# Mutations in a minibinder against a Methylobacillus TnsA endonuclease N-terminal domain-containing protein

Target sequence: MQYRDTYDVSLGITITFPPAGQMARQSINRSQLHQRYKGISHKATTLRTVRCESKAEIEFQRMLECMPDVLDYREQPATINFLQNGAQKRHFPDFLVDCGDHYPTFVEVKPHPSKVNQEIIDRTQLLSENLPKLGFRYRLVTMSELPTLVVENCHTLLLYARRPRLKFLTDLPNDGSFNSPSTWGSYLETQIPLAAQLILSGHLHINMNAPLESGSIVSLTPPSEGKLSWKNFI

Starting binder: FEELMQEIREEAGVEFKPSFAFNLGEIALLYGLDDLYDEAVEILPAYQKGETPEKLAQKIYSLIDKLREKIAEQQ

In silico complex, binder last:
């Protein structure tokens, strides 16, 4: 995921991207300070370690991994400098998410609405209104407003997908496996990792708003509710 | 990771969550401990088959102890 620095004098906005492999926020150390909030992404062209600063951020990272229409994302992706009320401000959004449309989305993650003060509200409004003029979108996400069950279901799917340093399968088997609706509990032990991988890739569907249990329906047809995707999320 | 494992140990004594097994599995992957990753994965079938909270907690404690040991060996 490669982006050029963007500058607009009339808006007073500058977006600066760090060199490849570096995080925009200098207070983040890639090695020692973030061992607690590490994950692995299978969305990039190669497997990549993801380093987050908080539980809210790493939980959001796991949701991104489970959204089939998320093609790639980057933690600590850029510095946004902007003018607000005559003062120069600097902001380090938590993520940049690419879902294959023309407007990748900067995301700021907060654990709870109590961590969203007036300055954050004002910044969100300014950036949401103006970043589309620069080819980006902006979103504030509050993790406590999301169902806890959805976040736990993401952890279940990712663990079943069995990622021992290998990329997941992303296509339906040619032999017709998984072509009929089934229940989660009916899968053979060797099928469970494949079913999870196909759900993560968007080829199979399960209701993410309900517990993942033996009776859960797995189908090629998206559910009427509980579809986890970036387009439904944003 | 030690702080995260300790938090998981304490929370598992109250209630099991799939995220406990997932996080321990991620630690195993980051340290190249494929056998411990497989152990983390196997906690989910036990949970879905209705294993008791006490037995699920013991699986979590055991995995944490093994992770602590293996990580210390790599230091």

All structures and binding effects described here are computed predictions that await experimental testing.

## L29Q/Y37F/E42R

In the binder, L29 (helix 2) rests against target I40 and P164. On helix 3, Y37 contacts target L159 and R162 and hydrogen-bonds to the R163 backbone, while E42 has no stable partner. Predicted affinity increases, and this becomes the working design. Q29 keeps only P164, F37 loses the hydrogen bond and R42 remains unengaged, so the contacts do not explain the gain.

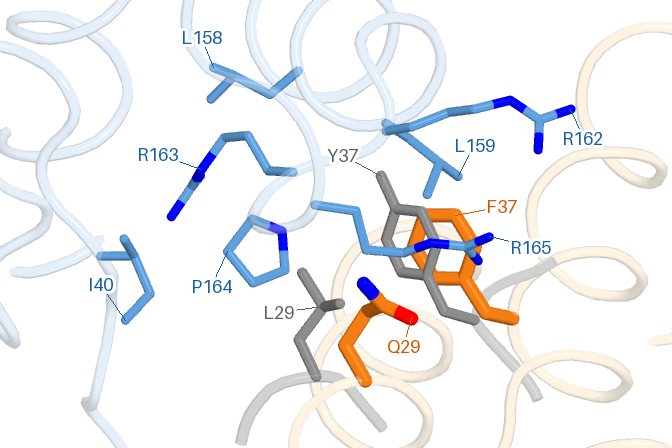
Y37F and L29Q near target I40, L159 and P164, with old side chains gray, new ones orange and target residues blue. The close-ups each come from a single predicted structure, whose polar contacts are dashed; some don't hold up in repeat predictions, and the text doesn't count them.

## F37Y/L44S/P45D

Along helix 3, F37 touches target L159 and R162, L44 touches T156, L159 and Y160, and P45 touches Y160. Predicted affinity decreases sharply. No reliable binding arrangement emerges; placing two polar residues against a largely hydrophobic surface may be responsible.

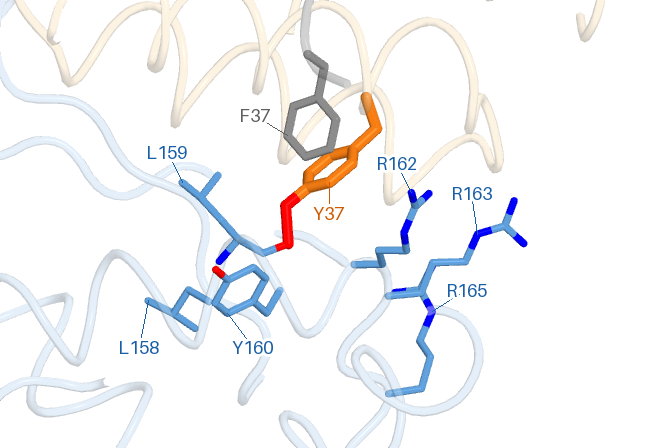
F37Y beside target L159, R162 and R163.

## F37Y/P45D/Q48F

F37 and P45 contact target L159/R162 and Y160, respectively, while Q48, also on helix 3, hydrogen-bonds to target Y160 and the L212 backbone. Predicted affinity increases, and all three mutations carry forward. Y37 bonds to the target L159 backbone, D45 bonds to Y160, and F48 nestles among T156, Y160, W184, L188, L212 and E213. Filling this largely nonpolar pocket plausibly helps, although no mutation is tested alone.

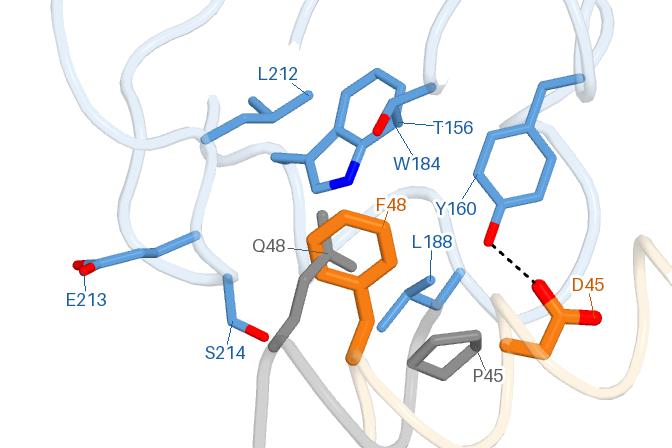
Q48F and P45D near target Y160, W184 and L212.

## G25P/D45I

G25 in helix 2 grazes target L159, and D45 hydrogen-bonds to target Y160. A large decrease in predicted affinity follows. The binder cannot be placed confidently, perhaps because proline disrupts the helix and isoleucine offers no side-chain hydrogen bond.

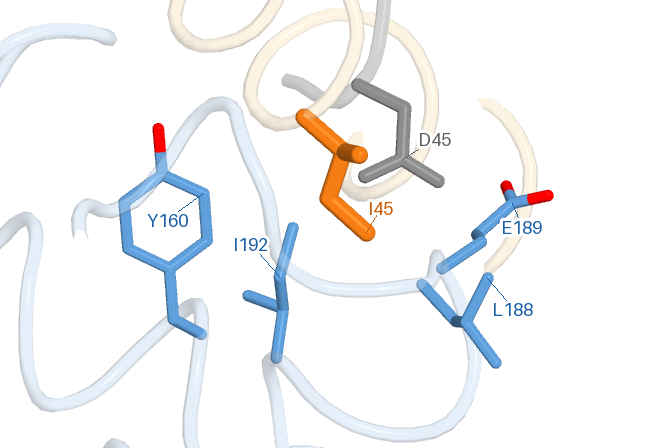
D45I beside target Y160, E189 and I192.

## Q29P/F48W

Q29 now leans on target I40, and F48 occupies the pocket beside target W184. Predicted affinity decreases substantially. The binder shifts, with W48 retaining only target Y160 and P29 skimming P164. Tryptophan may be too bulky for the pocket, and proline may distort helix 2.

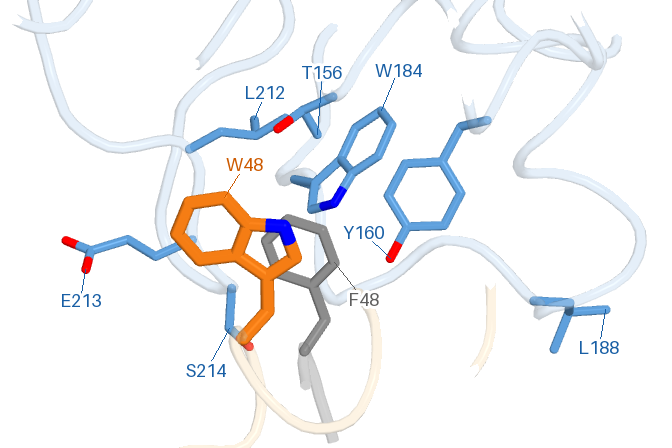
F48W near target Y160, W184 and L212.

## E7P/F22L/D45F

E7 (helix 1) forms a salt bridge with target R36, F22 (helix 2) sits against target R62, H155, L158 and L159, and D45 bonds to target Y160. The design shows a steep decrease in predicted affinity. With no dependable complex to inspect, lost polar bonds, reduced packing and helix disruption all remain possible causes.

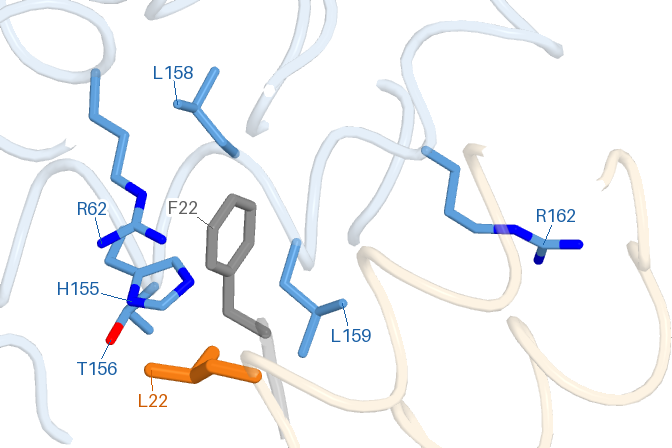
F22L among target R62, H155, L158 and L159.

## F22S/Y37W/L44F

Binder F22, Y37 and L44 surround target L159, with Y37 also bonding to its backbone. Predicted affinity decreases greatly. The binding geometry is unresolved; serine probably leaves a gap, while the larger rings may crowd helix 3 against the target.

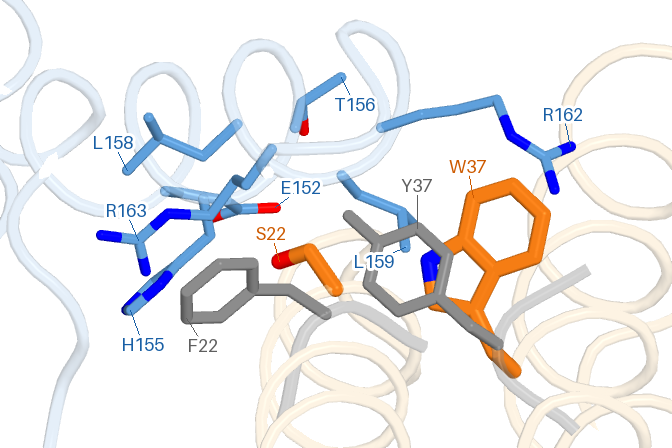
Y37W and F22S near target H155, L159 and R162.

## F22D/Q29Y/Y37Q

F22 covers the target patch around L158 and L159, Q29 touches target I40, and Y37 spans target L159 and R162 through P164. These mutations strongly decrease predicted affinity. No convincing complex results, plausibly because two interfacial rings are removed and aspartate is costly to bury.

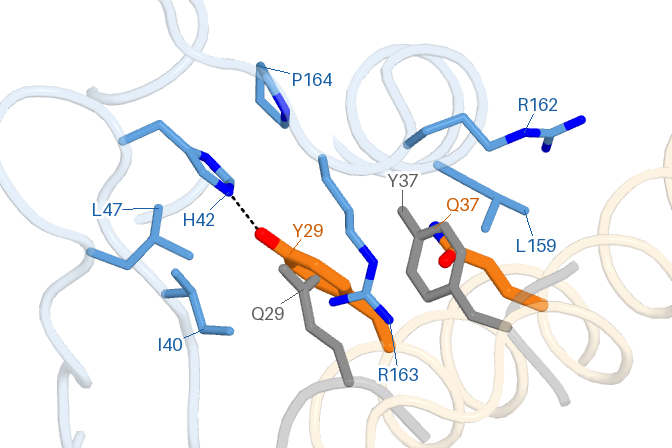
Y37Q and Q29Y near target I40, L159 and P164.

## E3S/F22Y/D34E

E3 (helix 1) pairs with target R36, and F22 lies against the target L159 patch. D34 (helix 3) contacts target P164 and pairs with R165. Predicted affinity decreases. Y22 keeps the same partners, but S3 loses its salt bridge and E34 loses P164. Either loss, or burial of the added hydroxyl, could account for the change.

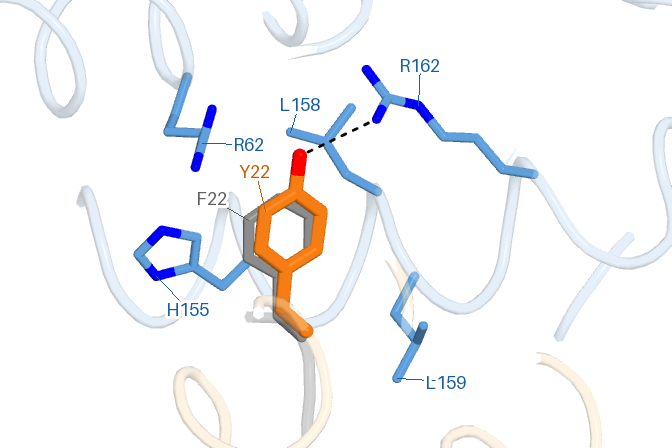
F22Y beside target R62, H155 and L159.

## E26I/F48Y

E26 (helix 2) forms salt bridges with target R62 and R162 and bonds to the I40 backbone; F48 fills the target W184 pocket. The result is a decrease in predicted affinity. I26 merely touches I40, and Y48 bonds to target T156 but loses W184, E213 and S214. The new bond apparently cannot offset the lost charge pairing and packing.

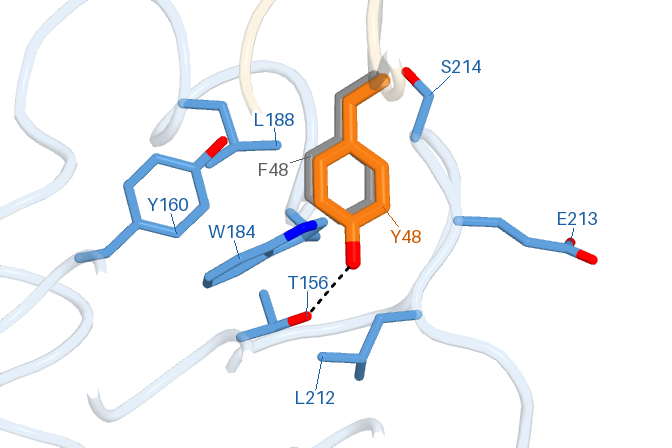
F48Y near target T156, Y160 and W184.

## F22L/L30Q/F48H

F22 and F48 occupy their hydrophobic sites, and L30 (helix 2) contacts target I40. Predicted affinity decreases markedly. L22 loses target R62 and L158, Q30 trades I40 for target R36, and H48 reaches only target Y160 and L212. Smaller or more polar side chains probably cover these surfaces less well.

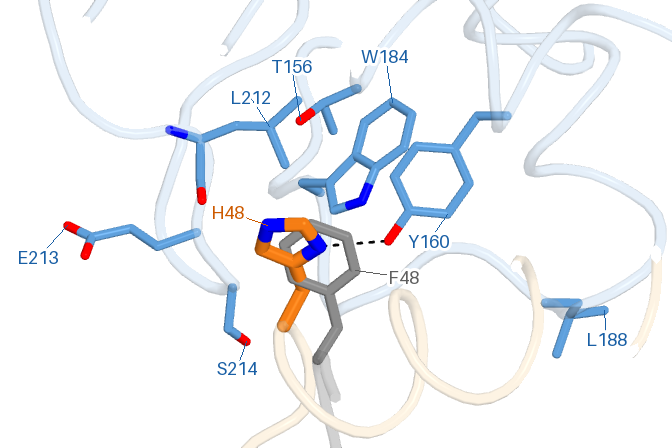
F48H beside target Y160, W184 and L212.

## L4E/F22N/E26W

L4 (helix 1) touches target R36, F22 covers the target L159 patch, and E26 bridges target R62 and R162. Here predicted affinity decreases. E4 scarcely reaches R36, N22 bonds to target T156, and W26 turns toward target R36, Y37 and K38. These contacts seem a poor exchange for the F22 packing and the salt bridges lost at binder positions 3, 7 and 26.

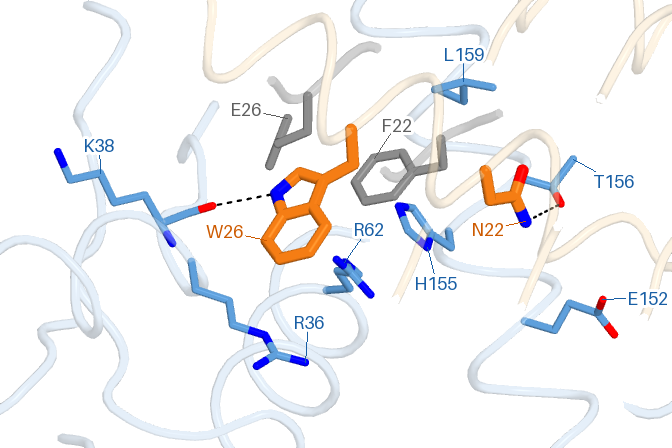
E26W and F22N near target R36, K38, R62 and T156.

## S19E/E26Y/L44N

S19 (helix 2) hydrogen-bonds to target E152 and H155, E26 pairs with target R62 and R162, and L44 lies against target T156, L159 and Y160. Predicted affinity decreases sharply. The binder repositions, with E19 close to target E59, Y26 hardly engaged and N44 retaining only L159. Charge repulsion likely compounds the lost bonds.

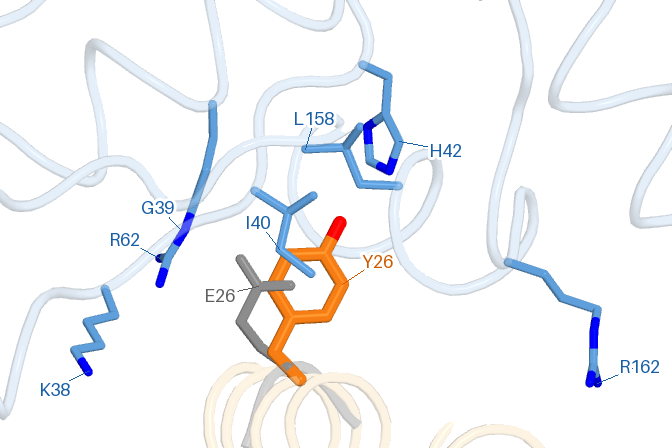
E26Y near target I40, R62 and R162.

## K17L/F22V/E26D

Binder loop residue K17 brushes target E152, while F22 covers the target L159 patch and E26 links target R62 and R162. There is a large decrease in predicted affinity. In the shifted complex, L17 has no stable partner, V22 loses target L158 and L159, and D26 bonds to target H42 without either salt bridge. Side-chain reach appears to matter alongside chemistry.

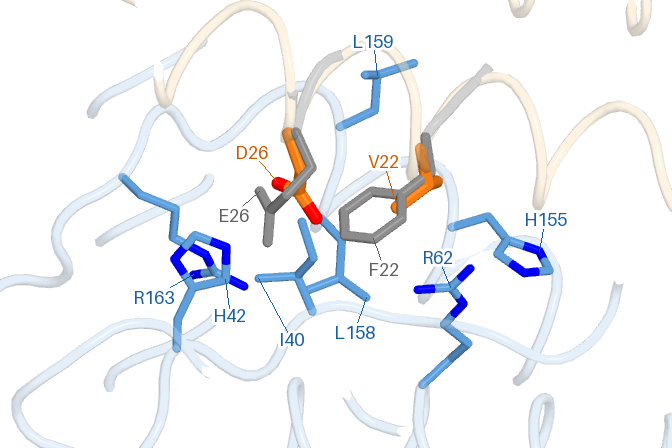
E26D and F22V near target H42, R62 and H155, with the old binder superimposed on the new pose.

## L4I/Q29E/L44S

L4 contacts target R36, Q29 contacts I40, and L44 contacts T156, L159 and Y160. Predicted affinity is essentially unchanged, and the working design stays. I4 disengages, but E29 bonds to target H42 and S44 to Y160, possibly balancing the lost packing. Serine is thus tolerated at position 44 here, suggesting that the F37Y/L44S/P45D result depends on context.

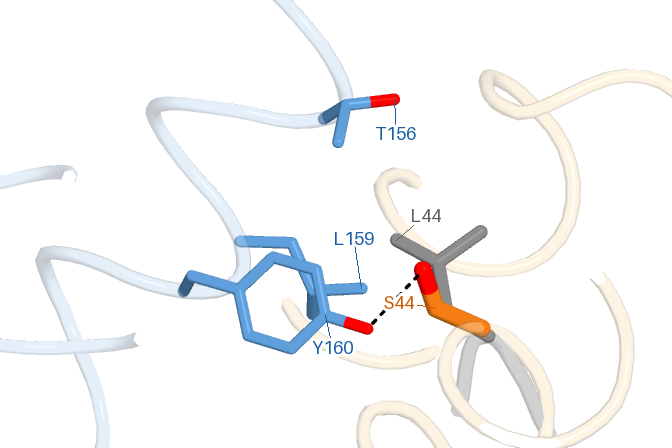
L44S beside target T156, L159 and Y160.

## A21M/D34L

A21 (helix 2) lightly touches target L159, and D34 engages target P164 and R165. Predicted affinity decreases steeply. The binder's placement is uncertain; leucine cannot form the R165 salt bridge, and methionine may overfill the space around position 21.

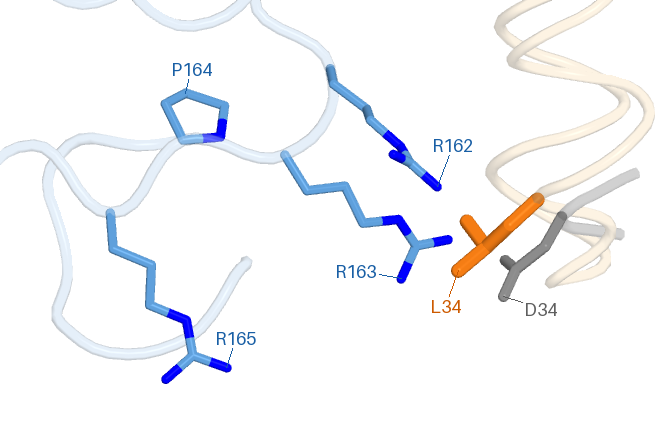
D34L near target P164 and R165.

## Q29E/L30M

On helix 2, Q29 and L30 both rest on target I40. Predicted affinity increases, making this the working design. E29 adds a hydrogen bond to target H42, and M30 extends across target K38, G39 and I40. Flexible methionine may follow this strand more closely, although the two contributions are not separated.

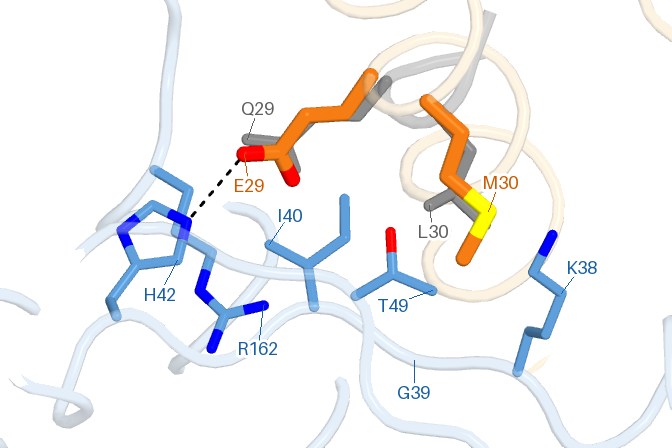
L30M and Q29E near target K38, G39, I40 and H42.

## What the predictions favor

The best design carries L29E/L30M/E42R/P45D/Q48F, and its predicted affinity is far above that of the starting binder.

Final binder: FEELMQEIREEAGVEFKPSFAFNLGEIAEMYGLDDLYDEAVRILDAYFKGETPEKLAQKIYSLIDKLREKIAEQQ

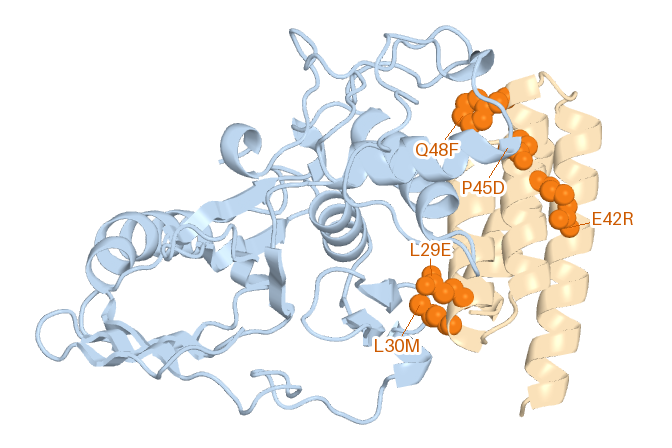
The final complex, with the target pale blue, the binder pale orange and mutated side chains as orange spheres.

The predictions favor an aromatic core around target L159 and Y160: phenylalanine at binder position 22, tyrosine at 37 (phenylalanine also appears in an improved design) and phenylalanine at 48, in the target W184 pocket. Binder V41 and L44 fill the space between, though position 44 can accept serine, and M30 covers the strand around target I40.

Around this core, the models favor acidic side chains facing the target's arginines: binder E26 with R62 and R162, D34 and D38 with R165, and E7 with R36. Binder S19, E29 and D45 supply hydrogen bonds to target E152, H42 and Y160, respectively.

Predicted affinity decreases in designs that introduce helical prolines or replace binder F22, E26, D34, D45 or F48, even conservatively. Because every design combines mutations, these preferences at individual positions remain inferences.